The target is a GNAT family acetyltransferase from Ruminococcus.

Target sequence: MSELTFRPITAADETDFYAMAEEFFHSDAVLHPIPAEYHRRTFAEMMRSDQYLSGYIFQCDDAVAGFSVTNRMMQHEAGGVMVWVEDLYIRPAYRGQGLGSRFLQWLEEQLRGDAVMLRLETEPENERAQALYRRLGYESLGYLQMIKRLGD

Starting minibinder: QSVADYINFYDRVVAHFNATVGNPNVNDDDAYDLLVRIKRIIRHMTEFLKEEGDKLTPEEKAALEAAIAHLKVLAEKAKVFDEAVEAREAQ

A model of the two together, with the target as the first chain:
């Protein structure tokens, strides 16, 4: 019987993390691939501190099935720490088993008493993901998001 | 984002469509992922034309408009395929 676990990323996961991040950010789901150096920067920050980023490995028995990277910030309007699920990647062989929703529920329990809010993003076109997140207790935000790139 | 970047992404979406629609081994989740991907690129290209269209050559603008029109046709076909796969898996 397959045993799914979620666990914090460690230094030993570095090679698997780079492989999965490359899969995720160079997949058909991503408009712009990103340089491999960015994976190294993310991993280094996760190893340095949990101030900004935390990483998680999804494991199915002895196999690595996916990963998540979360961002942590103090949210003035929430009166506490908000955790933003930035990356949620499931390798193709492990899809269709609800691993994403199981991870989000697990993460919620890990953060009980520590964080006051979870946030994620999904595309407006992905009605199935939106319905799933509403069943998990998420609600839509009404703000328009805007960015400006610095340094290019 | 450049016109060339969007055309490259468009080409990859067309390839994904061709590999997926009509394939009896494609499951419901994979069929749905294609539909979402097509809709997403239509939105991005449409927004790009709205925001940057007056800076494009007539040829670049025509290429993006043609790609968007084609993707809309593919989205309708992908939607029908997703419904068929869903019905097949519910049997």
């Amino acid at each position: 019987m397959s045993e799914l676990t979620f666990r914090p990323i460690t230094a030993a996961d570095e090679t698997d993390f780079y492989a999965m991040a490359e899969e995720f950010f160079h997949s058909d789901a991503v408009l712009h691939p990103i340089p491999a150096e960015y994976h190294r920067r993310t991993f280094a920050e996760m190893m340095r501190s949990d101030q900004y980023l935390s990483g998680y490995i999804f494991q199915c028995d002895d196999a690595v099935a996916g990963f998540s990277v979360t961002n942590r910030m103090m949210q003035h309007e929430a009166g506490g720490v908000m955790v933003w699920v930035e990356d949620l990647y499931i390798r193709p062989a492990y899809r269709g088993q609800g691993l994403g929703s199981r991870f989000l529920q697990w993460l919620e329990e890990q953060l009980r008493g520590d964080a006051v809010m979870l946030r994620l993003e999904t595309e407006p076109e992905n009605e199935r993901a939106q319905a799933l997140y509403r069943r998990l207790g998420y609600e839509s935000l009404g703000y328009l998001q805007m960015i400006k790139r610095l340094g290019d | 984002q450049s016109v060339a970047d969007y055309i490259n992404f468009y080409d990859r979406v067309v390839a994904h469509f061709n590999a997926t629609v009509g394939n009896p081994n494609v499951n419901d989740d994979d069929a749905y992922d294609l539909l979402v991907r097509i809709k997403r690129i239509i939105r991005h290209m449409t927004e790009f034309l709205k925001e940057e269209g007056d800076k494009l050559t007539p040829e670049e603008k025509a290429a993006l408009e043609a790609a968007i029109a084609h993707l809309k046709v593919l989205a309708e076909k992908a939607k029908v395929f997703d419904e068929a796969v869903e019905a097949r898996e519910a049997q």

Every structure and every effect on binding here is computed, a model's judgment of the interface rather than a measurement.

## Variant 1

We begin with Y32S, R37N and R40L, all on the binder's second helix. Tyr32 hydrogen-bonds to the backbone of target Glu127 and Arg128, while Arg37 and Arg40 form salt bridges with target Asp28 and Glu123, respectively.

The calculation disfavors this variant, so the starting design remains our template. The new side chains still touch the target, but those polar links are gone, which probably explains the drop.

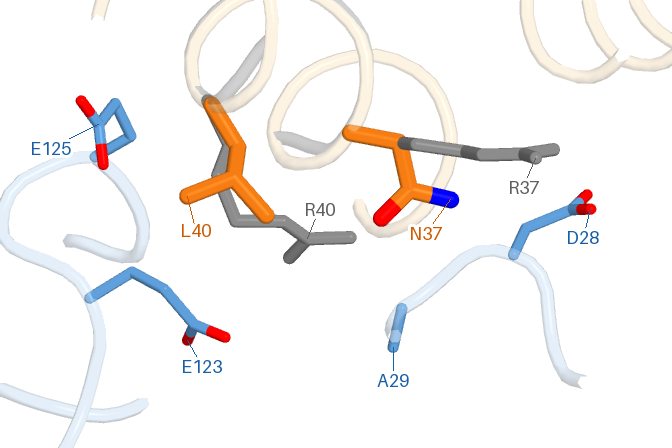
R40L and R37N near target Asp28, Ala29, Glu123 and Glu125, with old side chains gray, new ones orange and target residues blue. Dashes in these pictures mark polar contacts in a single prediction; a bond that most other predictions lack is treated as absent in the text.

## Variant 2

Next come R12K and V36H. On the first helix, Arg12 grazes target Asp28 and Val30; on the second, Val36 rests against target Glu125 and Asn126.

Predicted affinity is lower. Lys12 has no steady partner, while His36 keeps the packing and adds a hydrogen bond to target Glu123. The contacts offer no clear explanation.

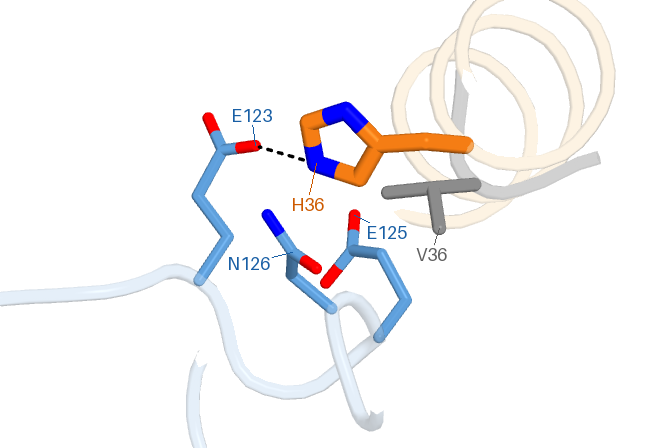
V36H with target Glu123, Glu125 and Asn126.

## Variant 3

Now consider V36Y with R43Y. Val36 lies against target Glu125 and Asn126, and Arg43, farther along the same helix, packs on target Pro124 and forms a salt bridge with Glu125.

This variant is far less likely to bind, by the model, which cannot place it with confidence. Crowding at position 36 or the missing positive charge at 43 could be responsible.

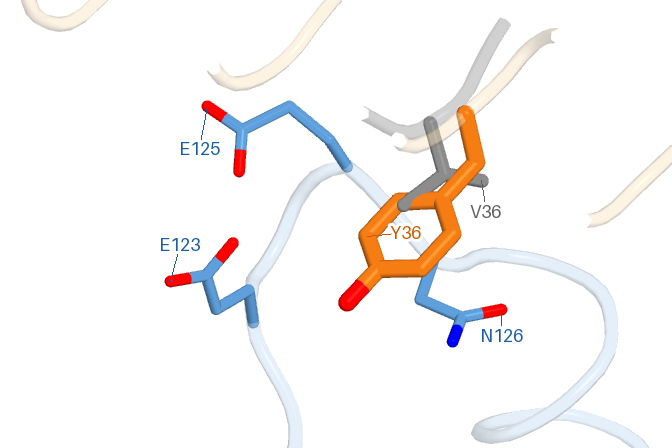
V36Y beside target Glu123, Glu125 and Asn126.

## Variant 4

Here the changes are Q1M and Y32E. Gln1, at the binder's tip, touches target Leu31 and hydrogen-bonds to His32. Binder Tyr32 holds the backbone of target Glu127 and Arg128.

The pair underperforms badly in silico, leaving no reliable complex to inspect. I suspect the loss of the ring at 32, though the two changes are not separated.

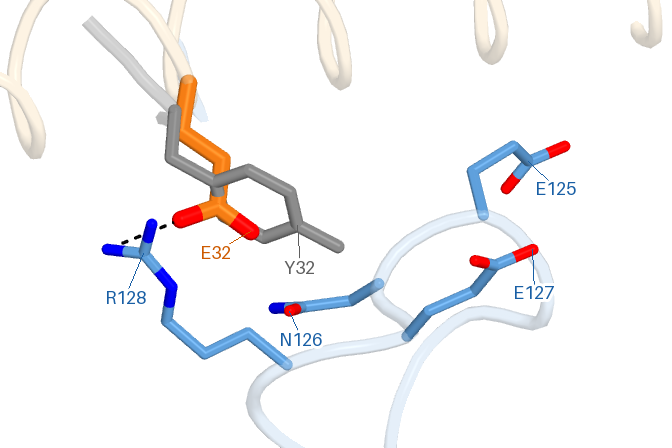
Y32E alongside target Glu125 through Arg128.

## Variant 5

K39Q and R43Y replace two basic residues facing target Glu125. Lys39 packs against it, and Arg43 forms the salt bridge.

We expect a much weaker binder, and again no convincing arrangement emerges. R43Y is shared with variant 3, which suggests that this acidic loop needs the arginine.

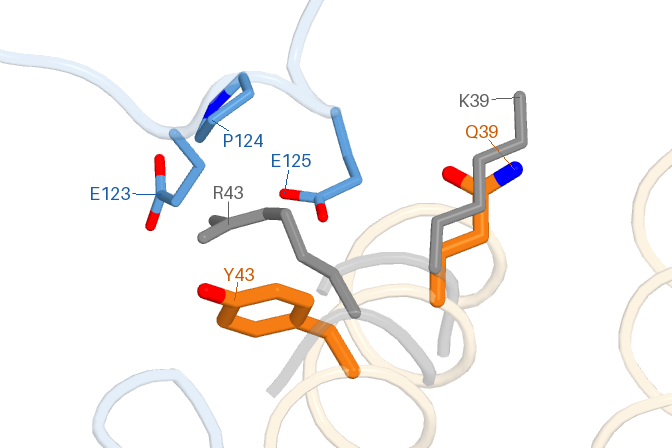
R43Y and K39Q with target Glu123, Pro124 and Glu125.

## Variant 6

D5A and D29L remove two acids at the binder's edges, where Asp5 brushes target His32 and Asp29 brushes target Gly96.

Predicted affinity is essentially unchanged, and we keep the template. Ala5 makes no lasting contact. Leu29 settles against target Arg95, which also pairs with binder Asp30 and Asp33, but these peripheral contacts seem to add little.

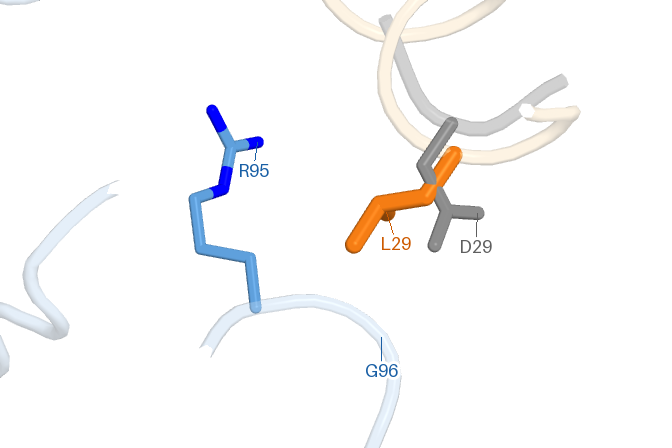
D29L near target Arg95 and Gly96.

## Variant 7

Take Y32W with K39V. Tyr32 lies on target Arg128 and bonds to the backbone there, while Lys39 leans on target Glu125.

The calculation has no real preference, so neither change is retained. Trp32 gives up the backbone bonds but spreads across target Asn126, Glu127 and Arg128, hydrogen-bonding to Asn126. Val39 still touches Glu125. Apparently another large aromatic can serve at 32, and position 39 can do without its charge.

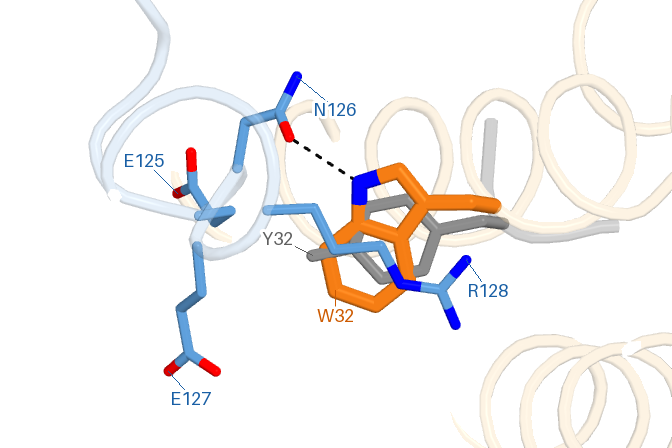
Y32W against target Glu125 through Arg128.

## Variant 8

This variant combines R43P, D82N and E86Y. Arg43 pairs with target Glu125. On the third helix, Asp82 forms a salt bridge with target Arg128, which Glu86 only skims.

It is strongly disfavored by the calculation, with no dependable binding geometry. Proline removes the charge at 43 and may distort the helix, although the two lost acids could contribute.

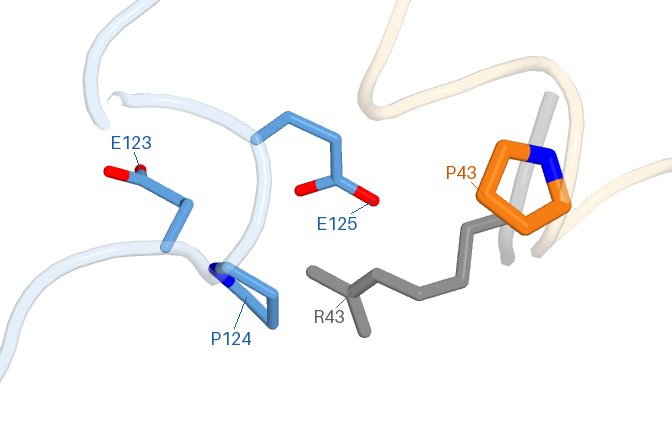
R43P beside target Glu123, Pro124 and Glu125.

## Variant 9

R40S and D82L each replace a salt-bridging residue. Arg40 pairs with target Glu123 and touches Ala29; Asp82 pairs with target Arg128.

The variant outperforms the template in silico and takes its place. Ser40 hydrogen-bonds to Glu123, and Leu82 hardly reaches Arg128. Other binder residues step in: Arg43 pairs with Glu123, Asp29 pairs with Arg128, and Arg12 bonds to the backbone of target Val30. A small residue at 40 may let its neighbors settle better, but we cannot divide the credit.

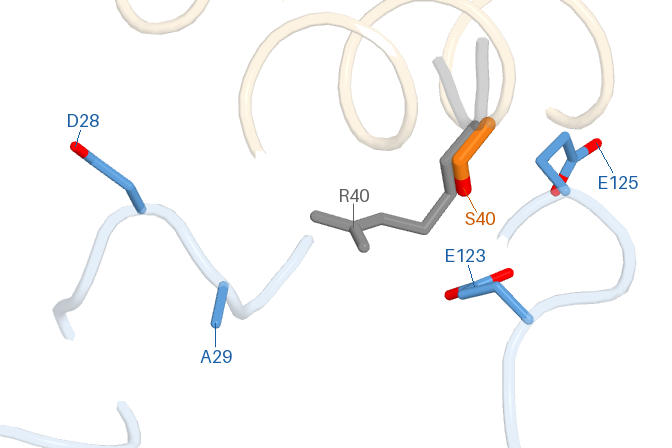
R40S among target Asp28, Ala29, Glu123 and Glu125.

## Variant 10

On that template we make H16R, S40V and I41L. His16, on the first helix, just reaches target Asp28. Ser40 bonds to target Glu123, and Ile41 has no steady contact.

Predicted affinity is higher, and all three changes carry forward. Arg16 forms a salt bridge with target Asp28, Val40 packs against target Glu123 and Glu125, and Leu41 stays uninvolved. Binder Arg37 shifts its salt bridge from that aspartate to Glu123, while Arg12 loses its backbone bond. Giving each acid its own arginine plausibly helps, as may the added packing.

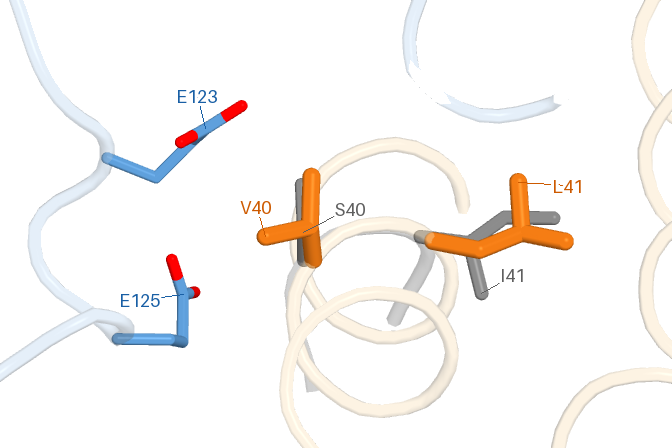
S40V and I41L with target Glu123 and Glu125.

## Variant 11

Next are R12V and E86T. Arg12 lightly touches target His26, Ser27 and Val30, and Glu86 now has a salt bridge to target Arg128.

By the model, binding is about as likely as before, so the template stands. Val12 grazes target Asp28, and Thr86 gives up the bridge. Binder Asp28 may be enough to satisfy Arg128, or new packing on target Leu31 and Pro33 may compensate.

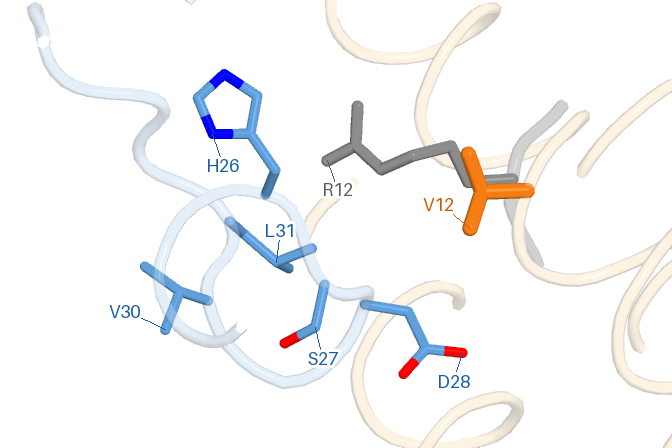
R12V near target His26, Ser27, Asp28, Val30 and Leu31.

## Variant 12

D28Q and E86Y replace the binder's own Asp28, on the second helix, and Glu86. Both form salt bridges with target Arg128.

This one is expected to be a weaker binder. Neither new residue does more than brush the arginine. Since losing Glu86 was tolerated in variant 11, Arg128 seems to need at least one acidic partner, perhaps binder Asp28 in particular.

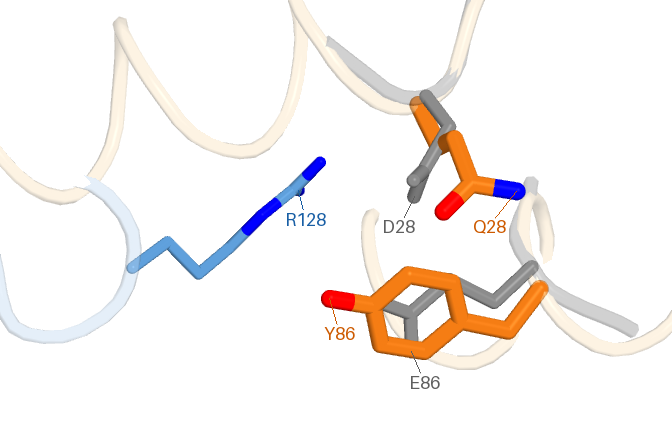
E86Y and D28Q around target Arg128.

## Variant 13

We turn to R37K and K39L. Arg37 rests on target Asp28 and Ala29 and pairs with Glu123; Lys39 touches target Glu125.

The variant ties with the template in silico and is set aside. Both replacements preserve the packing. Lys37 drops the salt bridge, but binder Arg43 picks up Glu123, which may offset the loss.

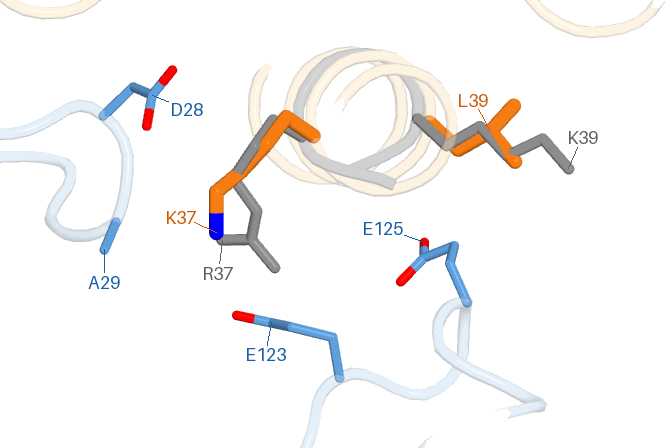
R37K and K39L with target Asp28, Ala29, Glu123 and Glu125.

## Variant 14

Now we have D30R and Y32E. Asp30 sits at the fringe of target Arg95, and Tyr32 grips the backbone of target Glu127 and Arg128.

Predicted affinity falls sharply. Arg30 finds no stable partner, and binder Arg37 lets go of target Glu123. Glu32 does form a salt bridge with Arg128, but that appears a poor substitute for the ring and its backbone bonds.

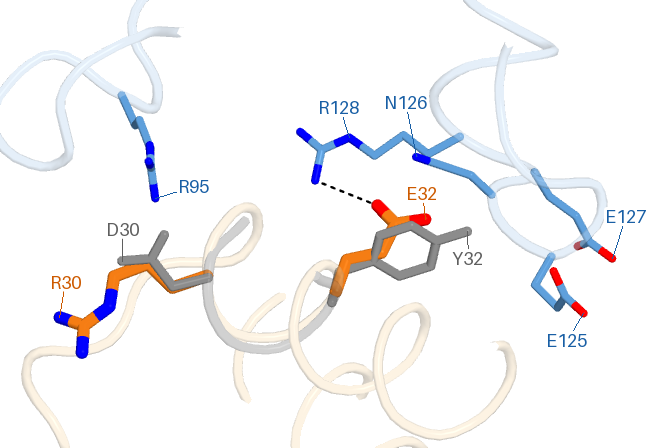
Y32E and D30R with target Arg95 and Glu125 through Arg128.

## Variant 15

Y32V comes with H44K. Tyr32 makes its backbone bonds at target Glu127 and Arg128, while His44, on the same helix, packs against target Leu31.

The model finds this variant much less likely to bind. Val32 merely touches Arg128, and Lys44 trades Leu31 for a salt bridge with target Glu123. Hydrophobicity alone seems insufficient at 32, though leaving Leu31 may also cost something.

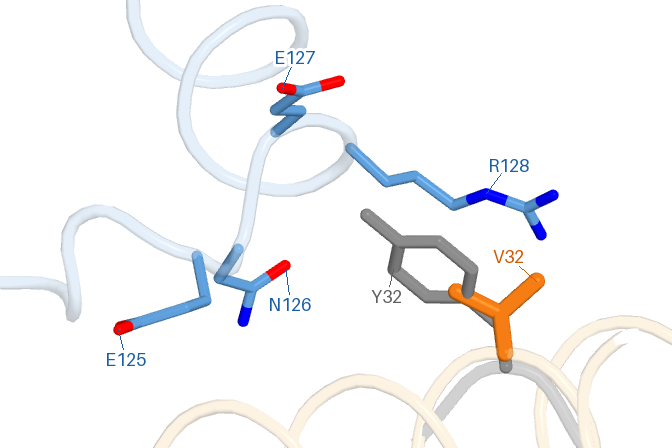
Y32V beside target Glu125 through Arg128.

## Variant 16

The changes here are R12F, R37N and V40P. Arg12 skims the target around Ser27, Arg37 pairs with target Glu123, and Val40 nestles against Glu123 and Glu125.

The combination underperforms in silico. Phe12 packs on Ser27 and Pro40 keeps the valine's contacts, but Asn37 loses the bridge and most of its packing. Asparagine may be too short, and a mid-helix proline may add strain.

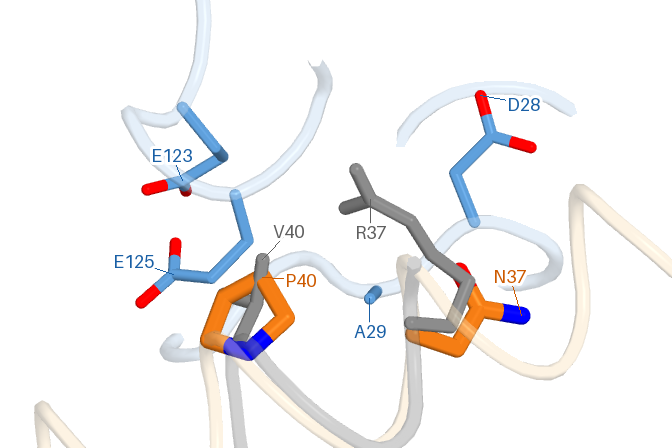
R37N and V40P near target Asp28, Ala29, Glu123 and Glu125.

## Variant 17

Consider Q1M with V13R. Gln1 now only brushes target Leu31 and His32, and Val13, on the first helix, has no regular partner.

This variant is expected to be a stronger binder and becomes the template. Met1 packs on Leu31, a good hydrophobic match, and Arg13 adds a salt bridge to target Asp28. Either could drive the gain. The result also points to Y32E as the trouble in variant 4.

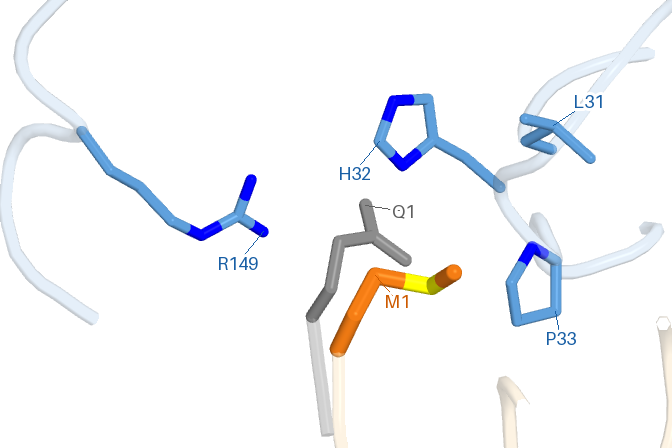
Q1M with target Leu31, His32, Pro33 and Arg149.

## Variant 18

F9E and Y32S replace two aromatics. Phe9, on the first helix, packs against target Leu31, and Tyr32 bonds to the backbone of target Glu127 and Arg128.

The calculation disfavors the pair. Glu9 still touches Leu31 but brings a negative charge close to target Asp28, while Ser32 loses the backbone bonds. Both effects probably hurt.

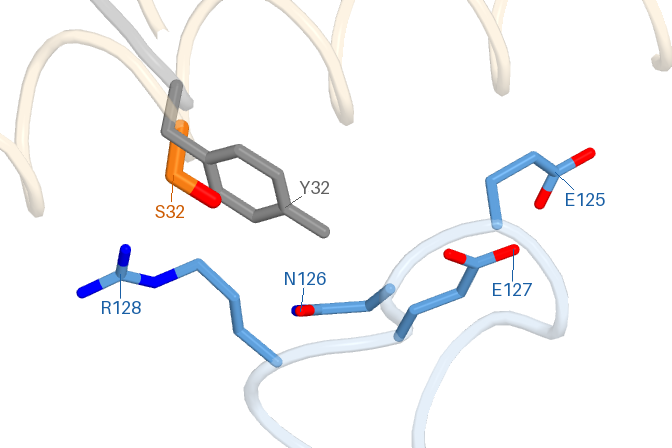
Y32S alongside target Glu125 through Arg128.

## What the target wants

The best design is variant 17, which carries Q1M, V13R, H16R, R40V, I41L and D82L. Its interface is confidently modelled, and its predicted affinity is far higher than at the start.

Final sequence: MSVADYINFYDRRVARFNATVGNPNVNDDDAYDLLVRIKVLIRHMTEFLKEEGDKLTPEEKAALEAAIAHLKVLAEKAKVFLEAVEAREAQ

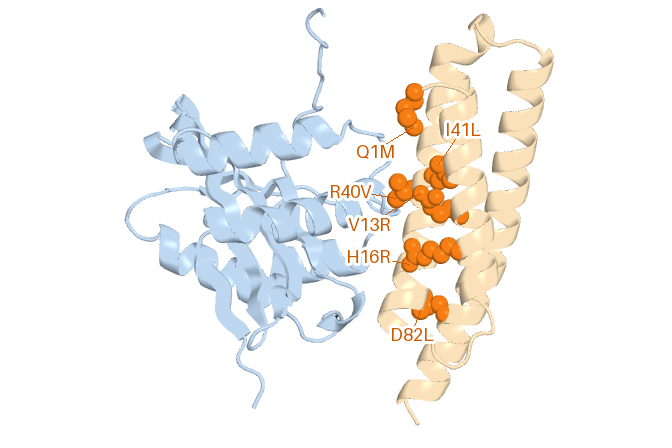
The whole final complex, with the target pale blue, the binder pale orange and side chains that differ from the start as orange spheres.

The predictions favor positive charge facing the target's acidic loops: binder arginines at 13 and 16 for Asp28, at 37 for Glu123, and at 43 for Glu125. Binder Arg12 joins in, although it appeared dispensable earlier. Target Arg128 is best met by an acid, supplied by binder Asp28 and Glu86, and by a large aromatic at 32, either tyrosine or tryptophan.

The model also favors compact valines at binder positions 36 and 40, and packing around target Leu31 from Met1, Phe9 and His44. Position 39 accepts lysine, valine or leucine.

Because the changes came in groups, these assignments remain inferences. The predictions argue most strongly against replacing Arg43 or putting a small or acidic residue at 32. They also discourage asparagine at 37, bulky rings at 36, proline in the second helix, and negative charge near the target's Asp28.